Interviewer: Which surface of the target, the sulfurtransferase subunit TusB from Neptuniibacter, does this nanobody cover?

Target: MILHLLNKSHNNTQLLNRMLASVKEKDTVLVIEDGVYAALSANASLFSDLPESCKLFALEPDVSARGITDKLSTRFTLATDEQFVELSCKMNKVVSWF

Starting nanobody: QVQLVESGGGLVQAGGSLRLSCAASRRLSSFYAVAWFRQAPGKEREFVAKIRIRSGSTTYGDSVKGRFTISRDNAEYLVYLQMDSLKPEDTAVYYCAAFAWYPVPDPGELYHYWGQGTQVTVSS

In silico complex, binder last:
């Protein structure tokens, strides 16, 4: 089980596609910083091919700072900074797509 | 291979102030972020504050917002937690945590490191 961090927007399509190709069953994706734009409802189709066992999170402070809290896809759950740390401790590895 | 050492804990009366320090064995520029967490006996670990090293951006837990301030020193080895208007419910062991980002191999990896903690006790 791997935690995948993405800090760039979905406009960096090569980086996003490389991450998506690496995501396996029971992995978790956490979008942070500008990566939270990938979690917008308008972008939901970008994640449609991921296994159902994969969890998708957006870091709440980064979402709030950008004013997009009420525009997120239902595929994504907001995560607090404590939940970020909890995930990083629970997962076997933390891979950063920065 | 990263060591974090907290200091500055102790006993303080409610309404008082305390400043915690986190000393890192590496320059802070090698970290993505440094954070403070706390844990009271029988309770879950609670997020207190985080500073992102490159941007200087800070975030705070709701229970401490407006009372606590995270900062770093100019020498780039120390992170501070200034705690003002302390309440008995702030009593806990306070832990410093650091997140180091290594850009190779590609994709990079993020590691977390923890200090051993420092006790803060706020008497009523």

Designer: Its framework covers the target helix around Val85, while its CDR3 loop follows the target strand from Lys93 to Trp97. Numbering is sequential along each chain. All structures and effects of substitutions are computed, not measured.

Interviewer: The first trial gives the binder asparagine in place of Arg52, tryptophan in place of Phe99, valine in place of Glu109 and leucine in place of His112. Is binding diminished?

Designer: No, predicted binding is greatly enhanced, and all four carry forward. Trp99 keeps the contact with target Val85, reaches Phe84 and hydrogen-bonds to Ser88, which binder Leu112 also touches. Fuller coverage of this helix may outweigh the lost salt bridges, though no substitution is isolated.

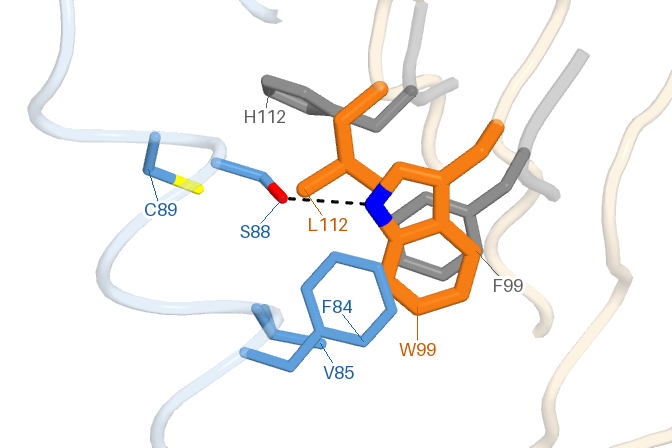
Tryptophan in place of Phe99 and leucine in place of His112 (old gray, new orange), with target Phe84, Val85 and Ser88 (blue). In every panel, a dashed line is a polar contact in that particular model; the text goes by what most predictions agree on, which may be fewer bonds.

Interviewer: Would tryptophan in place of Tyr32, tyrosine in place of Asp106, threonine in place of Gly108 and isoleucine in place of Leu110 mature affinity?

Designer: No, predicted affinity erodes sharply. Trp32 keeps tyrosine's hydrophobic contacts but loses its hydrogen bond to target Glu33. Binder Asp106's salt bridge to target Lys93 also goes.

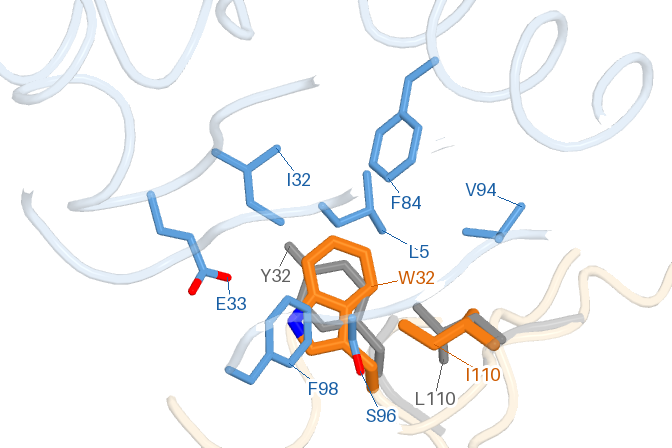
Tryptophan in place of Tyr32 and isoleucine in place of Leu110, with target Glu33 and Val94.

Interviewer: With isoleucine in place of Tyr32, glutamine in place of Gly108 and tryptophan in place of both Val109 and Leu112, does the binder hold differently?

Designer: Yes, its modelled hold is far weaker, with no reliable pose. Removing the ring that meets target Ile32, Phe84 and Phe98 may contribute.

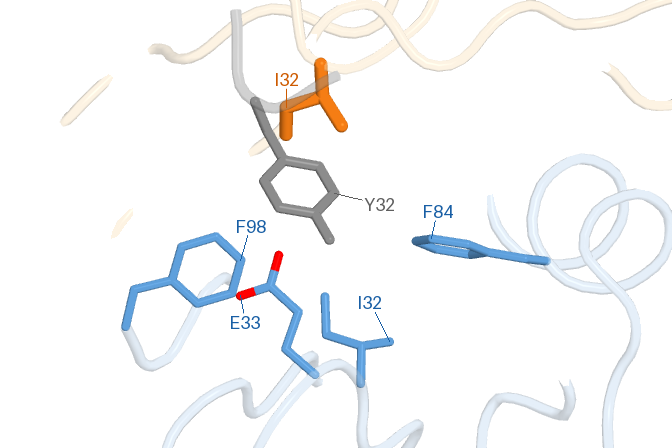
Isoleucine in place of Tyr32, with target Ile32, Phe84 and Phe98.

Interviewer: Does it bind less or more avidly with aspartate in place of Tyr32 and methionine in place of Trp99?

Designer: Far less avidly, by prediction. Its placement is uncertain, but two aromatics that touched target Phe84 are gone, and aspartate probably suits that hydrophobic patch poorly.

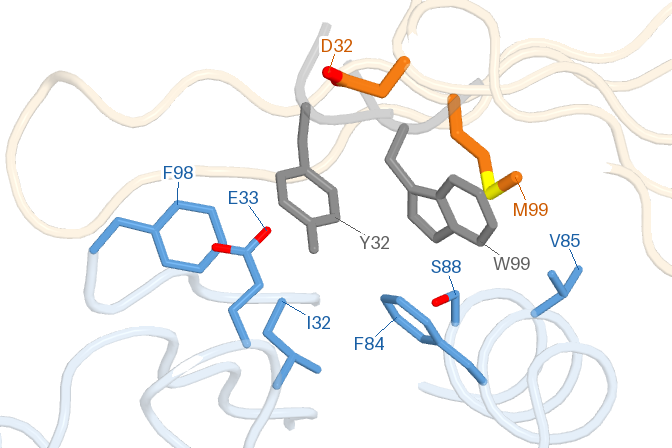
Aspartate in place of Tyr32 and methionine in place of Trp99, with target Phe84 and Val85.

Interviewer: Is binding diminished by serine in place of Gly108 and aspartate in place of Leu110?

Designer: No, predicted binding is enhanced, and both carry forward. The pose shifts: position 108 trades backbone hydrogen bonds with target Ser96 for one with Lys93. Binder Asp110 rests against that lysine and hydrogen-bonds to target Val94's backbone. Polar groups plausibly suit this strand edge.

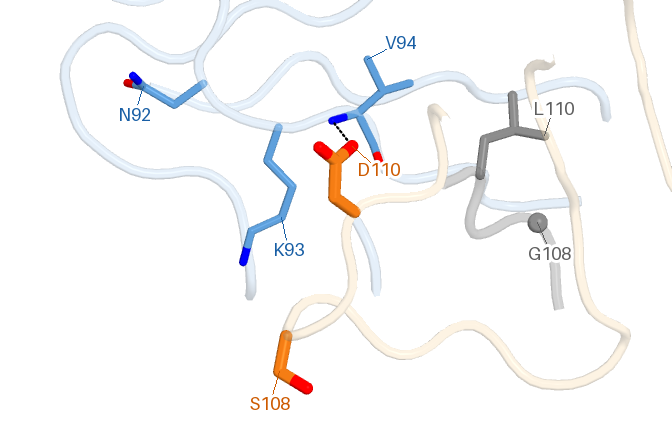
Serine in place of Gly108 and aspartate in place of Leu110, with target Lys93 and Val94, the old binder overlaid on the new pose.

Interviewer: Would glycine in place of Tyr32, valine in place of Ala100, alanine in place of Tyr111 and lysine in place of Leu112 mature affinity?

Designer: No, computed affinity falls steeply, and no dependable pose emerges. Losing both tyrosine rings probably strips packing from target Phe84, Phe98 and Val95.

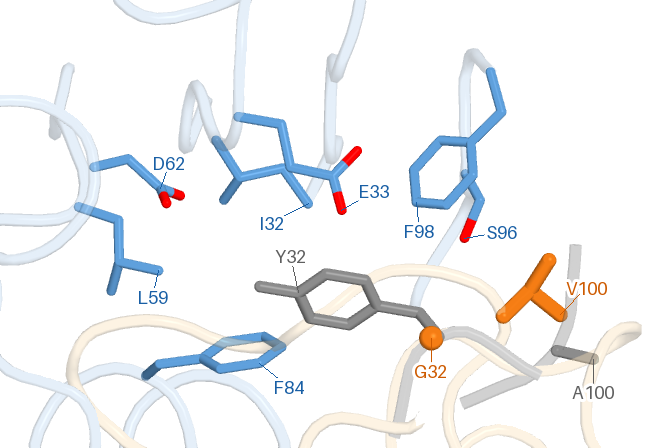
Glycine in place of Tyr32 and valine in place of Ala100, overlaid on the earlier pose, with target Phe84 and Ser96.

Interviewer: Does the hold change with tyrosine in place of Asp106, proline in place of Ser108, glutamate in place of Asp110 and lysine in place of Tyr111?

Designer: Yes, it is predicted to loosen greatly. The new contacts are uncertain, but three of these positions hydrogen-bonded to the target strand, and proline may distort the loop.

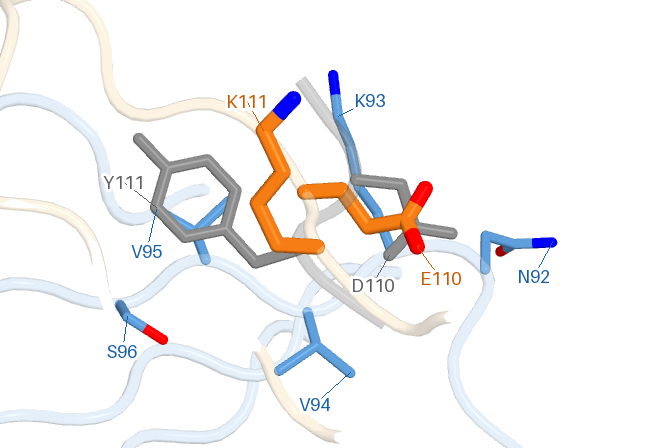
Glutamate in place of Asp110 and lysine in place of Tyr111, with target Lys93 and Val95.

Interviewer: Is binding less or more avid with phenylalanine in place of Tyr32, alanine in place of Trp99, tryptophan in place of Ser108 and arginine in place of Asp110?

Designer: Much less avid, as modelled, with no clear pose. Alanine cannot cover the helix as tryptophan does, and arginine may repel target Lys93.

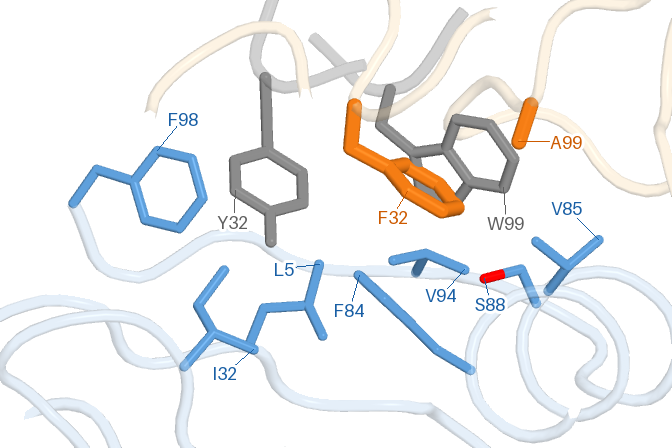
Phenylalanine in place of Tyr32 and alanine in place of Trp99, with target Phe84 and Ser88.

Interviewer: Do isoleucine in place of Pro105 and glycine in place of Ser108 diminish binding?

Designer: Yes, predicted binding drops greatly, leaving the pose unresolved. Pro105 touched target Arg18 and Trp97. Glycine was tolerated at 108 earlier, so I suspect the loss of proline's rigidity.

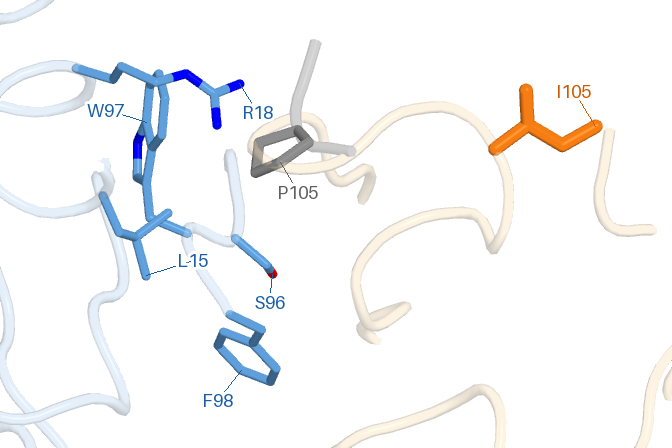
Isoleucine in place of Pro105, overlaid on the earlier pose, with target Arg18 and Trp97.

Interviewer: Would alanine in place of Trp99, glycine in place of Pro107, leucine in place of Asp110 and glutamate in place of Tyr111 mature affinity?

Designer: No, expected affinity erodes severely. No trustworthy pose remains, perhaps because rings lying against target Phe84, Trp97 and Val95 vanish together.

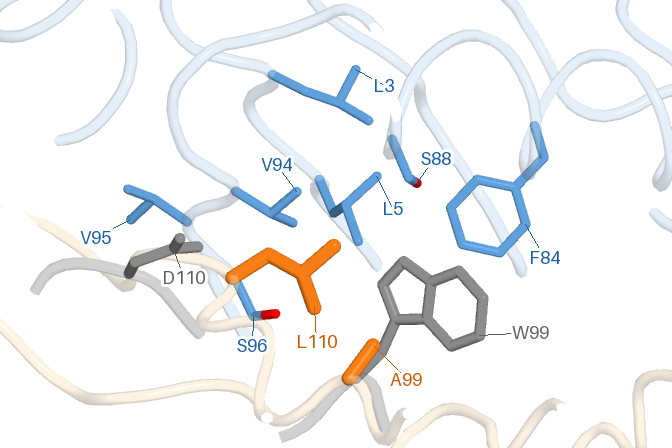
Alanine in place of Trp99 and leucine in place of Asp110, overlaid on the earlier pose, with target Phe84 and Val94.

Interviewer: With tryptophan in place of Tyr32 and serine in place of Val109, does it hold differently?

Designer: Yes, the computed hold is far weaker. Trp32 gains target Leu5 and loses Glu33, while binder position 109 still only grazes the strand. These modest differences don't explain so large a drop.

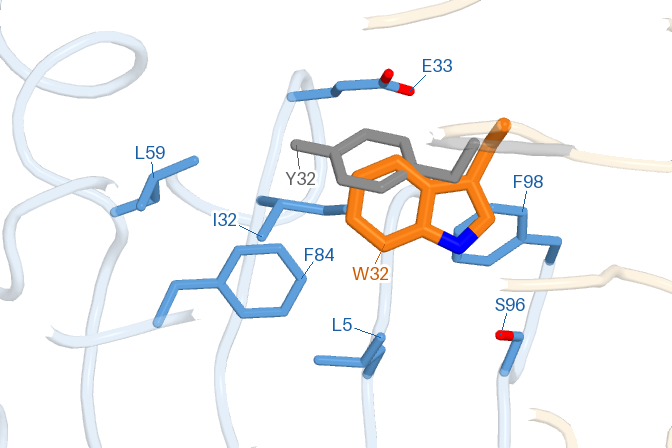
Tryptophan in place of Tyr32, with target Leu5, Glu33 and Phe84.

Interviewer: Does it bind less or more avidly with valine in place of Tyr32 and tyrosine in place of Asp110?

Designer: Far less avidly, by prediction, and it cannot be placed reliably. Valine may underfill the hydrophobic patch, while tyrosine removes the negative charge beside target Lys93.

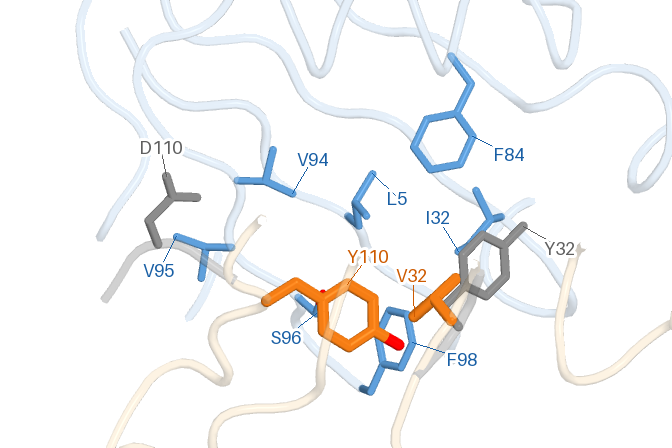
Valine in place of Tyr32 and tyrosine in place of Asp110, overlaid on the earlier pose, with target Phe84 and Val94.

Interviewer: Is binding diminished with histidine in place of Tyr32 and serine in place of Tyr111?

Designer: Yes, predicted binding is diminished. His32 keeps the hydrophobic contacts and hydrogen-bonds to target Glu33. Binder Ser111 adds hydrogen bonds to the strand but loses target Val95, suggesting that extra polar contacts don't replace packing.

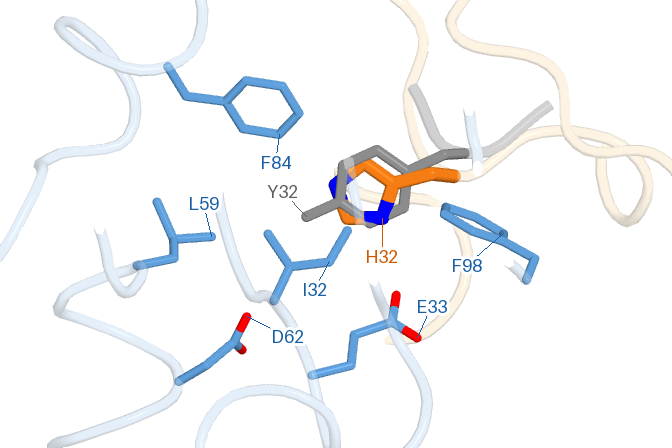
Histidine in place of Tyr32, with target Glu33, Phe84 and Phe98.

Interviewer: Would isoleucine in place of Pro105, tyrosine in place of Ser108, glutamine in place of Val109 and proline in place of Asp110 mature affinity?

Designer: No, modelled affinity erodes heavily, without a settled pose. Removing one proline and adding another may reshape the loop along the target strand.

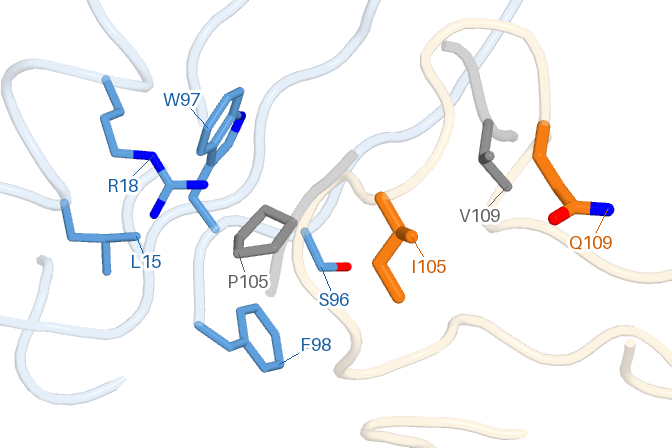
Isoleucine in place of Pro105 and glutamine in place of Val109, overlaid on the earlier pose, with target Arg18 and Trp97.

Interviewer: Does the hold change with tyrosine in place of Ser108 and leucine in place of Pro105, Val109 and Asp110?

Designer: Yes, the predicted hold weakens. The pose shifts, and positions 108 and 110 regain their earlier backbone pairing with target Ser96 and Val94. Binder Leu105 finds no stable contact, and losing target Arg18 and Trp97 there may be costly.

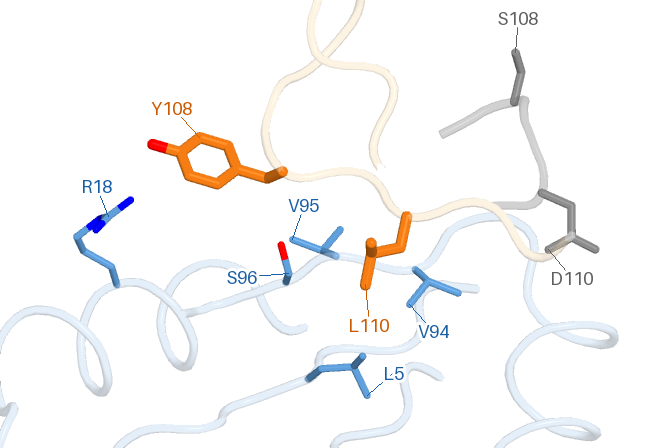
Tyrosine in place of Ser108 and leucine in place of Asp110, with target Val94 and Ser96, the old binder overlaid on the new pose.

Interviewer: Is binding less or more avid with threonine in place of Tyr32, isoleucine in place of both Pro105 and Pro107, and phenylalanine in place of Leu112?

Designer: Far less avid, as computed, with the pose in doubt. Both prolines lay against target Trp97, so this trial probably disturbs that contact along with binder Tyr32's packing.

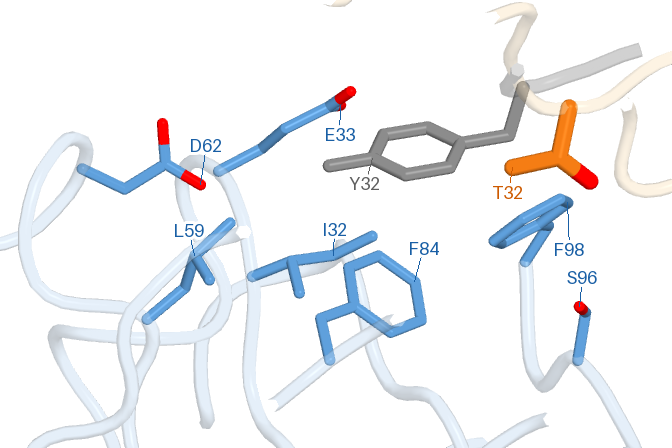
Threonine in place of Tyr32, with target Ile32, Phe84 and Phe98.

Interviewer: Is binding diminished by leucine in place of both Tyr32 and Ser108, serine in place of Arg54 and methionine in place of Leu112?

Designer: Yes, predicted binding falls far below that of the best design so far. Leu32 loses target Glu33 and Phe84, binder Ser54 gives up the salt bridge to that glutamate, and binder Met112 loses target Val94.

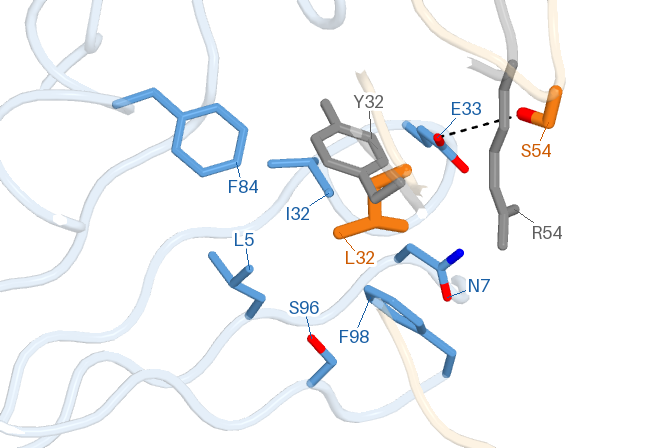
Leucine in place of Tyr32 and serine in place of Arg54, with target Glu33 and Phe84.

Interviewer: Which design is best overall?

Designer: The fifth trial's, with Asn52, Trp99, Ser108, Val109, Asp110 and Leu112, which is predicted to bind far better than the start.

Final nanobody: QVQLVESGGGLVQAGGSLRLSCAASRRLSSFYAVAWFRQAPGKEREFVAKINIRSGSTTYGDSVKGRFTISRDNAEYLVYLQMDSLKPEDTAVYYCAAWAWYPVPDPSVDYLYWGQGTQVTVSS

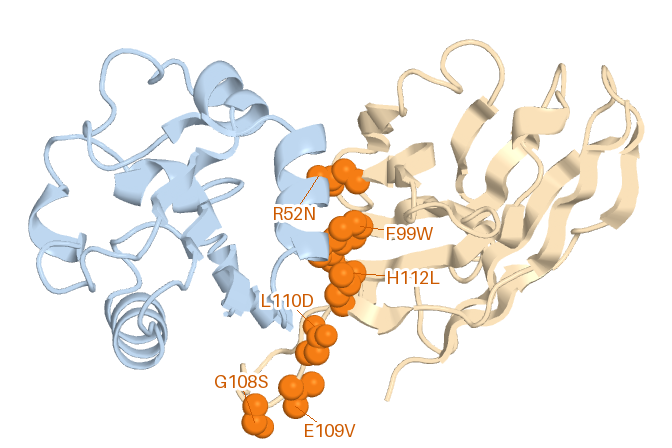
The final complex, target pale blue and binder pale orange, with side chains that differ from the start as orange spheres.

Interviewer: What does this target want from a binder?

Designer: The predictions favor aromatics around target Phe84: binder Tyr32 on the hydrophobic patch and Trp99 on the helix, with Leu112 alongside. Along the strand, they favor binder Pro105 and Pro107 against target Trp97, small polar Ser108 and Asp110 by target Lys93, and Tyr111 over target Val95. Positively charged binder Lys50 and Arg54 pair with target Asp81 and Glu33.

They disfavor replacing binder Tyr32, even with another aromatic, shrinking Trp99 or Tyr111, and removing those prolines. Since the substitutions always come in groups, each position's preference remains an inference.